# Mutations at the interface between a nanobody and phosphoribosyl-ATP diphosphatase

The surface covered by the nanobody was largely helical, with a stretch rich in acidic side chains lying near an exposed tryptophan and a short loop. It belongs to phosphoribosyl-ATP diphosphatase from Pseudomonadota, an enzyme of histidine biosynthesis. All structures and binding effects described here were predicted by computation, and none was measured at the bench.

Target sequence: MSLAALAETIARRKGADPDKSWTARLLASPEMAAEKFGEEAVEAIIEAVKGDRDRLVSEAADVIYHLLVMCAVNDITLADIERELERRSAQSGLAEKAARDQKSRG

Starting nanobody: QVQLVESGGGMVQPGGSLRLSCAASGFDFRDKEMSWVRRAPGKGPEWVSTISRLWNFKYYADSVKGRFTISRDNAKNTLYLQMNSLKPEDTALYYCARDGDYIFEENDEFHWGQGTQVTVSS

This is the structural model for those sequences.
Amino acid sequence: MSLAALAETIARRKGADPDKSWTARLLASPEMAAEKFGEEAVEAIIEAVKGDRDRLVSEAADVIYHLLVMCAVNDITLADIERELERRSAQSGLAEKAARDQKSRG
Amino acid sequence: QVQLVESGGGMVQPGGSLRLSCAASGFDFRDKEMSWVRRAPGKGPEWVSTISRLWNFKYYADSVKGRFTISRDNAKNTLYLQMNSLKPEDTALYYCARDGDYIFEENDEFHWGQGTQVTVSS
């Protein structure tokens, strides 16, 4: 499953019945979504410190999911995050180009 | 194979206390978030409380905050709900619920036990 497909899945779950699903409850509650993300982040840190590779992969997937849930309840999409990352790359490319232009003059 | 067996319900006067238990089997209890859900007479399910897998984060519906305490004993595969300051509106069939399978599945609805009746009346 791609990150884009995961983001679409989260968007679909926003309409689910929060009395029948914990995930739907999180999507309806910004405070709970933020707390759940914090919990998953701590669990991932613990597995990284232990050096348990398989558990860390599992917890990393949970972290990514809950990060996107927390963003979604605040009306932030994966596309918004991707645009910010692209913006930073464009600035870095301009700095690199400027450095090359200075060198070729010397 | 998933089995959730609730117990500890009963009749109690307003202001009283009860402790519900849920014995879980057929899955790795430690890897699942667990919840209590209740169904009052003539009403649909109402989420009550959820406890996380490892960090023991606890979440409550506004109607029960400060009165109910969820807990779990992973060594005994048992979920608990301590209910204090009970009110007539807490009268319901209380279900132990396991969260749905995996974050990535379309249907992440609760898996239910059979329930234990709580009746709060004078």

Residues are numbered sequentially along each chain, without an antibody numbering scheme. Each round mutated the best design so far, called the template, and was judged against it.

## Round 1: leucine 54 to phenylalanine

This CDR2 mutation gave a poorer predicted binder. Leu54 had rested against target Glu43, and the variant could not be placed reliably. A rigid ring may have fitted poorly against that helix.

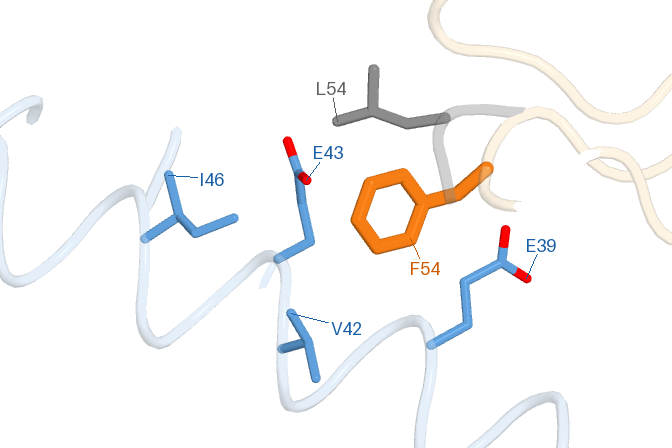
Leucine 54 to phenylalanine, with the old side chain gray, the new one orange, and target Glu39, Val42, Glu43 and Ile46 blue. The close-ups each come from a single predicted structure, whose polar contacts are dashed; only those that persist from model to model count as bonds in the text.

## Round 2: glutamate 33 to aspartate, serine 52 to threonine, isoleucine 103 to phenylalanine, glutamate 106 to aspartate

Predicted affinity rose, and all four mutations entered the template. In CDR1, the shorter Asp33 kept the salt bridge to target Lys36 and stayed near target Glu39 but no longer approached Glu40, possibly easing repulsion. In CDR2, Thr52 preserved the hydrogen bond to target Glu39 and added packing against Lys36.

In CDR3, Phe103 met target Ala61 where isoleucine had met Asp62 and Tyr65, while position 106 remained peripheral. No single mutation could be credited.

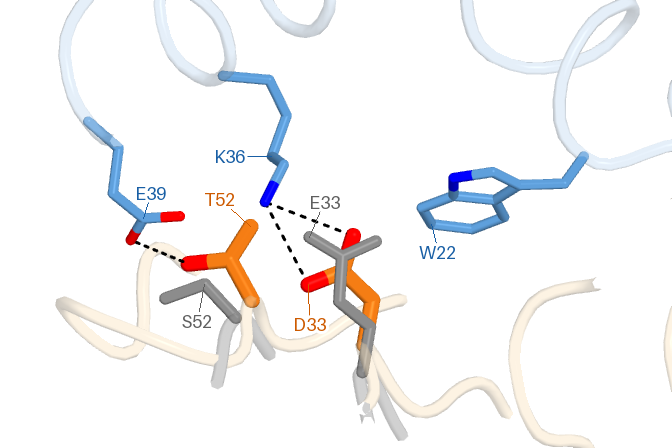
Glutamate 33 to aspartate and serine 52 to threonine, beside target Trp22, Lys36 and Glu39.

## Round 3: arginine 53 to histidine, tryptophan 55 to leucine, aspartate 99 to isoleucine, tyrosine 102 to glycine

The variant scored level with the template and was set aside. His53 exchanged salt bridges to target Glu40, Glu59 and Asp62 for a hydrogen bond to Glu43, and Gly102 lost tyrosine's contacts with target Asp62, Tyr65 and His66. Leu55 still met target Glu39, and Ile99 target Trp22. The losses were apparently either cheap or offset.

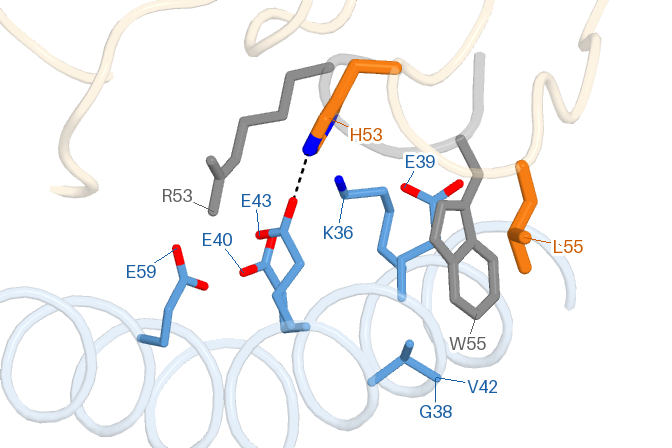
Arginine 53 to histidine and tryptophan 55 to leucine, near target Glu39, Val42 and Glu43.

## Round 4: threonine 52 to glutamate

Predicted affinity fell sharply with this single mutation. Thr52 had hydrogen-bonded to target Glu39 and packed against Lys36. No dependable complex emerged, but a longer, negative side chain would plausibly crowd the site and repel that glutamate.

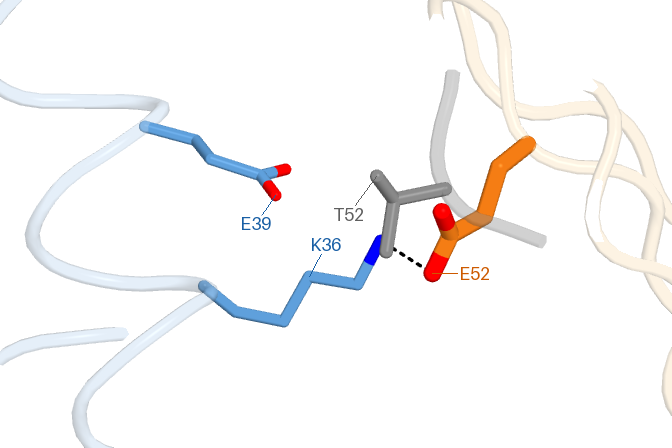
Threonine 52 to glutamate, beside target Lys36 and Glu39.

## Round 5: aspartate 99 to isoleucine, tyrosine 102 to glycine, glutamate 105 to serine, glutamate 109 to aspartate

These CDR3 mutations left predicted affinity about unchanged, and the template stood. The Tyr102 contacts disappeared, as did salt bridges from Glu105 to target Arg12 and from Asp108 to target Arg13. In possible compensation, binder Asp106 paired with that same Arg13, and binder Phe104 reached target Met1 and Leu6.

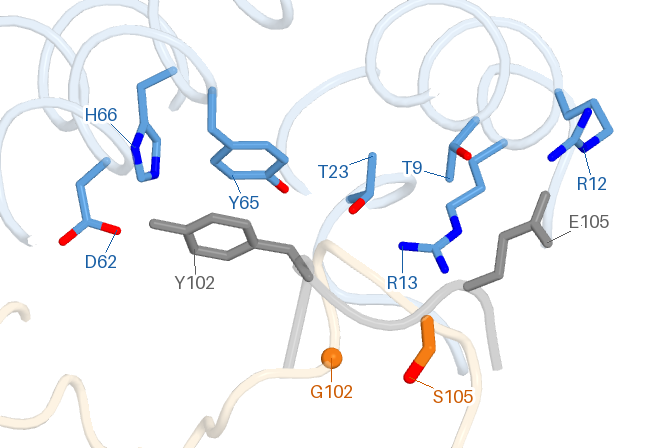
Glutamate 105 to serine and tyrosine 102 to glycine, with target Arg12, Arg13, Asp62 and Tyr65.

## Round 6: tyrosine 59 to arginine, aspartate 108 to glycine

The pair scored far below the template and yielded no trustworthy placement. Tyr59 in CDR2 had lain against target Met32 and Glu35, while Asp108 in CDR3 had formed a salt bridge to target Arg13 and hydrogen bonds to Ser21 and Thr23. Disturbing either site could have been responsible.

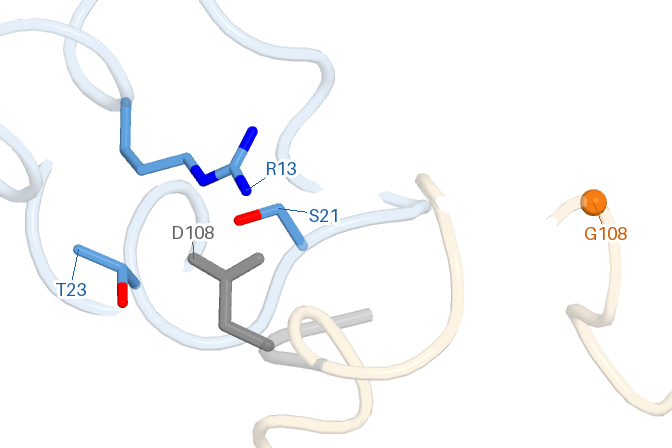
Aspartate 108 to glycine, overlaid on the template's pose, with target Arg13, Ser21 and Thr23.

## Round 7: aspartate 33 to leucine, arginine 53 to lysine, leucine 54 to histidine, aspartate 108 to threonine

This combination was a much poorer predicted binder, with no reliable binding geometry. It removed the carboxylates that had paired with target Lys36 and Arg13, a likely cost, although the CDR2 changes facing the acidic helix may also have contributed.

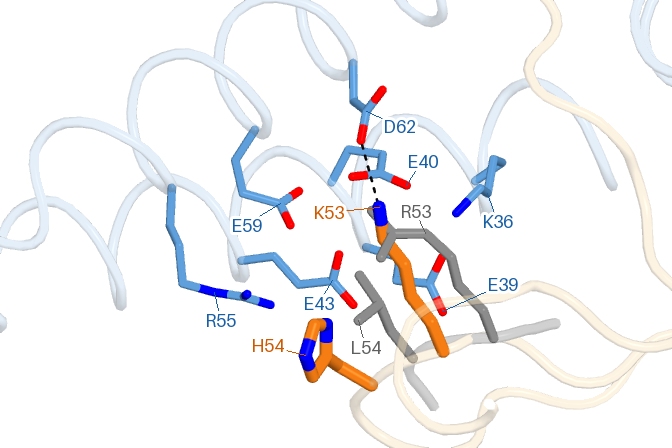
Arginine 53 to lysine and leucine 54 to histidine, near target Glu39, Glu40 and Glu43.

## Round 8: arginine 53 to histidine, tyrosine 102 to asparagine

Predicted affinity held steady, and neither mutation was kept. His53 again traded salt bridges for a hydrogen bond to target Glu43, and Asn102 lay against target Trp22 instead of Tyr65 and His66. Binder Asp108 lost its salt bridge to target Arg13, suggesting, as in round 5, that this pairing was dispensable.

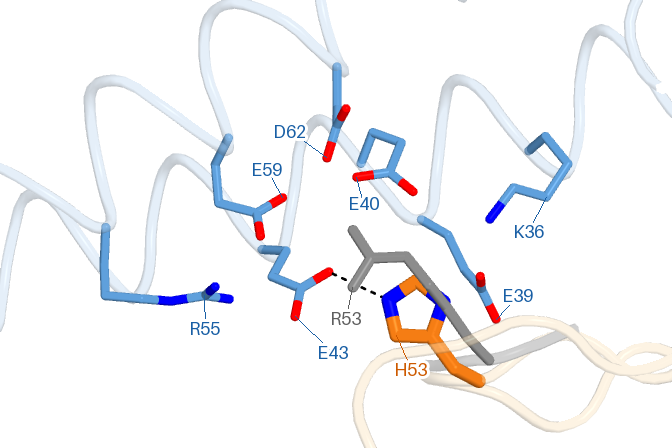
Arginine 53 to histidine, among target Glu40, Glu43, Glu59 and Asp62.

## Round 9: serine 35 to glutamate, tryptophan 55 to glutamine, aspartate 99 to threonine, tyrosine 102 to threonine

The variant scored below the template, and its position on the target was uncertain. Trp55 had covered target Glu39 and Val42, Asp99 target Trp22, and Tyr102 target Tyr65 and His66. Binder Ser35 had made no lasting contact, though a charge there might have disturbed the nanobody itself. The contacts did not single out a cause.

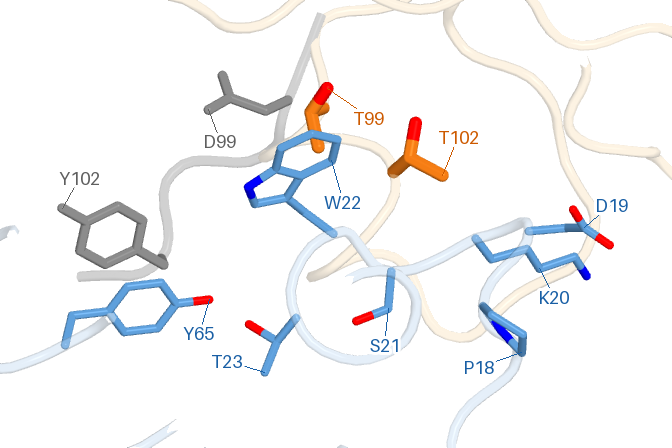
Tyrosine 102 to threonine and aspartate 99 to threonine, overlaid on the template's pose, near target Trp22 and Tyr65.

## Round 10: threonine 52 to histidine, aspartate 99 to tryptophan

A large fall in predicted affinity followed. Thr52 had sat against target Lys36 and Glu39, and Asp99 against target Trp22. Both replacements were bulky rings, so crowding was plausible, but there was no credible model in which to check it.

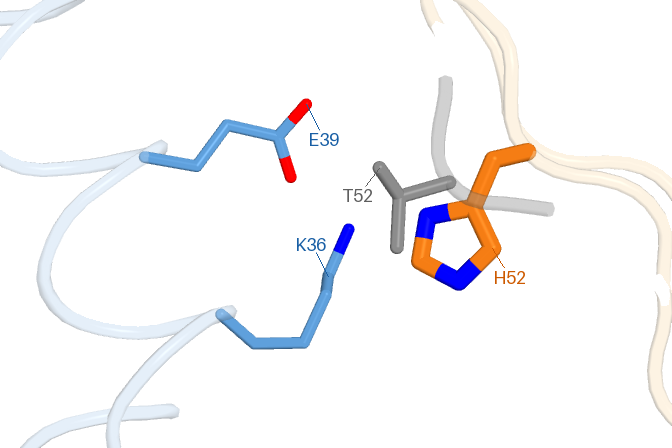
Threonine 52 to histidine, beside target Lys36 and Glu39.

## Round 11: aspartate 106 to glutamine

This mutation made no appreciable difference to predicted affinity and was not retained. Asp106 had only grazed target Arg13, and Gln106 made no persistent contact, consistent with a position at the rim of the interface.

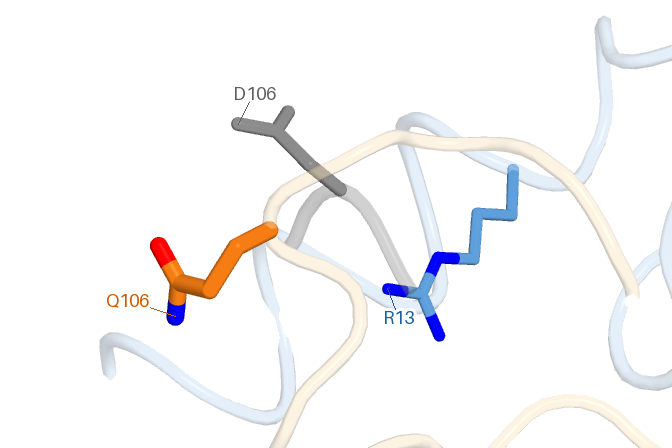
Aspartate 106 to glutamine, with target Arg13.

## Round 12: aspartate 33 to proline, phenylalanine 57 to aspartate, tyrosine 59 to asparagine, aspartate 108 to glycine

The result was a far poorer predicted binder that could not be positioned with confidence. Both aromatic rings covering target Glu35 were removed, one in favor of a potentially repulsive acid. The side chains that had engaged target Lys36, Arg13, Ser21 and Thr23 were also gone.

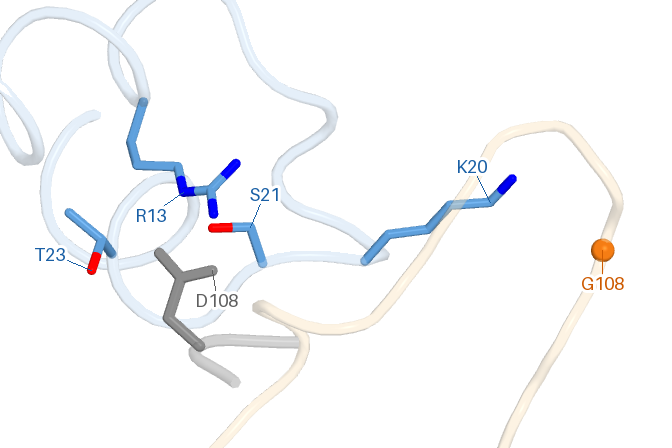
Aspartate 108 to glycine, overlaid on the template's pose, near target Arg13, Lys20, Ser21 and Thr23.

## Round 13: arginine 53 to histidine

Alone, this mutation scored on a par with the template, which was retained. Arg53 had bridged to target Glu40, Glu59 and Asp62 but also lay near the target's positive Lys36 and Arg55. His53 packed against and hydrogen-bonded to target Glu43. That contact and reduced repulsion may have balanced the lost attraction.

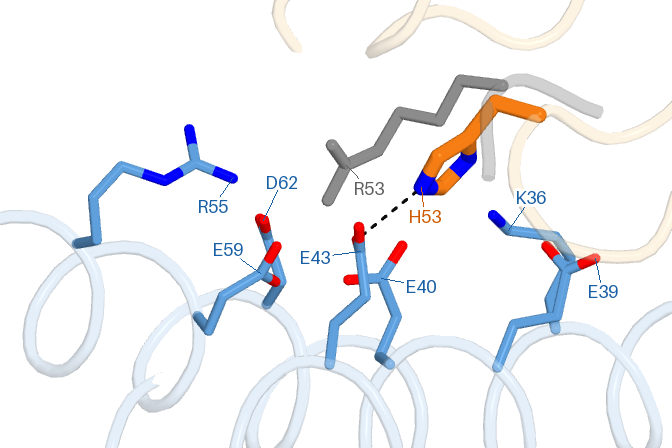
Arginine 53 to histidine, with target Lys36, Glu40, Glu43 and Arg55.

## Round 14: aspartate 33 to serine, leucine 54 to valine, aspartate 106 to proline, aspartate 108 to asparagine

Predicted affinity fell. Ser33 offered target Lys36 a hydrogen bond in place of a salt bridge, and Asn108 merely brushed target Lys20 and Ser21, losing aspartate's polar network. Val54 and Pro106 kept their predecessors' contacts, which pointed to positions 33 and 108 without isolating either.

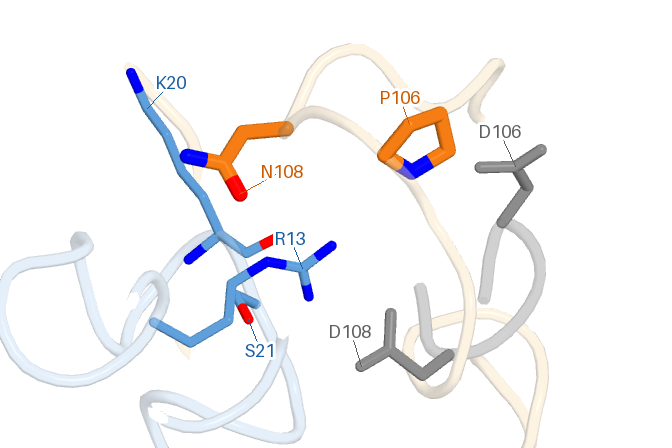
Aspartate 108 to asparagine and aspartate 106 to proline, with the template overlaid on the new pose, near target Arg13, Lys20 and Ser21.

## Round 15: leucine 54 to tryptophan, tyrosine 59 to aspartate

These CDR2 mutations scored far below the template, leaving no convincing complex. Tryptophan may have been too large for leucine's place against target Glu39 and Glu43, echoing round 1. Aspartate replaced the ring covering target Met32 and Glu35 with a charge likely to repel the latter.

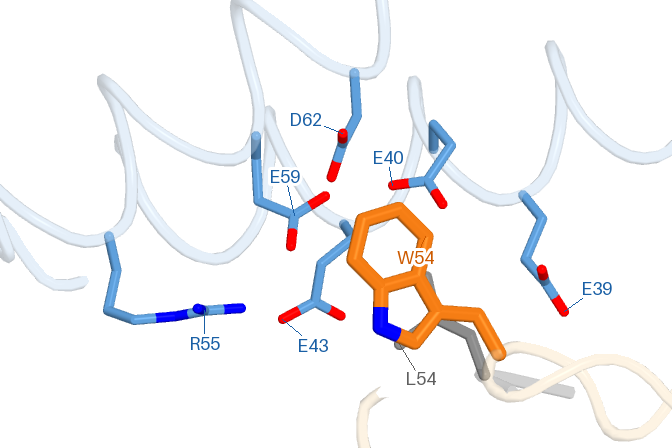
Leucine 54 to tryptophan, overlaid on the template's pose, near target Glu39, Glu40 and Glu43.

## Round 16: phenylalanine 57 to methionine, tyrosine 59 to phenylalanine, phenylalanine 103 to serine, phenylalanine 110 to threonine

The four mutations produced a poorer predicted binder. Met57 and Phe59 maintained packing against target Glu35, although tyrosine's hydrogen bond to it was lost. The small, polar Ser103 and Thr110 gave up contacts with target Ala61 and with target Lys20 and Trp22, respectively. Reduced CDR3 packing may have contributed.

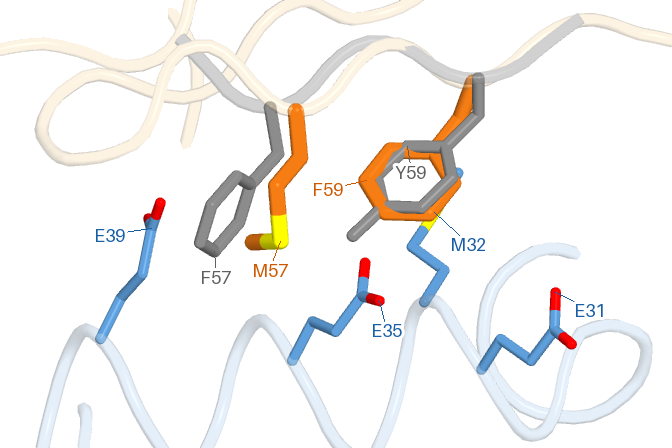
Tyrosine 59 to phenylalanine and phenylalanine 57 to methionine, beside target Met32, Glu35 and Glu39.

## Round 17: aspartate 31 to arginine, tryptophan 55 to leucine

This variant scored above the template and replaced it. In CDR1, Asp31 had made no stable contact, whereas Arg31 approached the like-charged target Arg55. Leu55 kept the backbone hydrogen bond to target Glu39 but lost Val42. Neither change obviously explained the gain, although reversing a negative charge may have suited the generally acidic surface. Elsewhere, binder Asp33 and Tyr59 gained contacts with target Trp22.

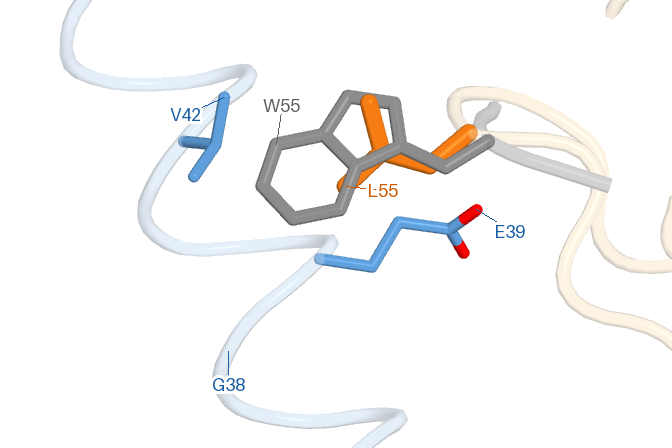
Tryptophan 55 to leucine, beside target Gly38, Glu39 and Val42.

## Round 18: arginine 53 to histidine

On the new template, this mutation raised predicted affinity and was carried forward. His53 gave up arginine's salt bridges but hydrogen-bonded to target Glu43 and to Lys36, previously a like-charged neighbor. Binder Arg31 now packed against target Arg55. Because the same mutation had been neutral in round 13, its benefit appeared to depend on Arg31, Leu55 or both. Perhaps Arg31 made a second positive charge unnecessary.

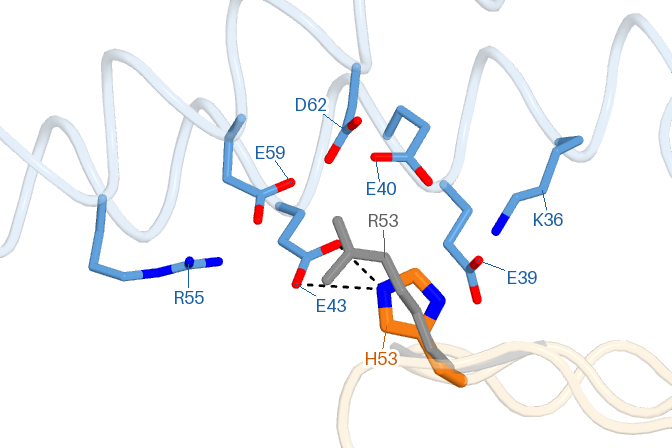
Arginine 53 to histidine, among target Lys36, Glu40, Glu43 and Arg55.

## Round 19: arginine 31 to tyrosine, threonine 50 to phenylalanine

Predicted affinity fell steeply. Tyr31 still touched target Arg55 but lacked arginine's salt bridge to target Glu43. In CDR2, Phe50 reached target Met32 as well as Trp22, while binder Asp33 lost its hydrogen bond and packing with that tryptophan. The lost charge, intrusion by the larger ring, or both could have accounted for the fall.

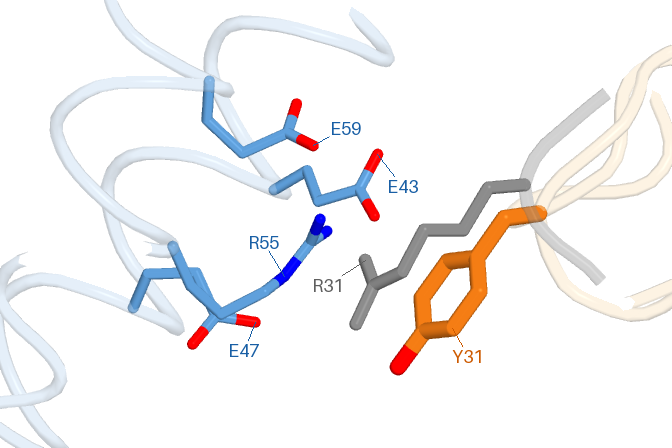
Arginine 31 to tyrosine, near target Glu43, Glu47, Arg55 and Glu59.

## The final design and what the target favors

The best design was that of round 18, a far better predicted binder than the start, with an interface modelled at moderate confidence. Its new residues were Arg31, Asp33, Thr52, His53, Leu55, Phe103 and Asp106.

Final nanobody: QVQLVESGGGMVQPGGSLRLSCAASGFDFRRKDMSWVRRAPGKGPEWVSTITHLLNFKYYADSVKGRFTISRDNAKNTLYLQMNSLKPEDTALYYCARDGDYFFEDNDEFHWGQGTQVTVSS

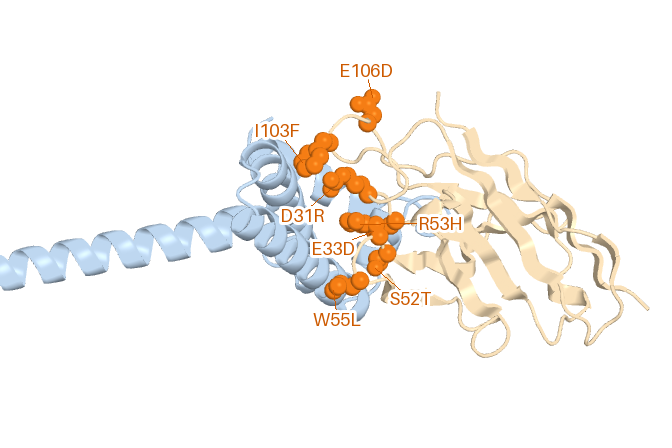
The final complex, with the target pale blue, the binder pale orange, and side chains that differ from the start as orange spheres.

Along the target's acidic helix, the predictions favored modestly sized binder side chains: aspartate at 33 for target Lys36, a small hydroxyl-bearing residue at 52 for target Glu39, and leucines at 54 and 55. Arginine at 31 and histidine at 53 together engaged target Glu43.

Elsewhere, they favored keeping Tyr59 over target Met32 and Glu35, Phe103 against target Ala61, Phe110 against target Lys20 and Trp22, and Asp108 bonded to target Ser21 and Thr23, although this evidence came from combined mutations. Binder positions 102, 105, 106 and 109 appeared more tolerant.

The clearest changes to avoid in the binder were glutamate at 52 and phenylalanine at 54, each of which lowered predicted affinity alone. Combinations that put bulky rings at 50, 52 or 99, removed the acid at 33 or 108, or placed a charge at 59 were also poorer predicted binders.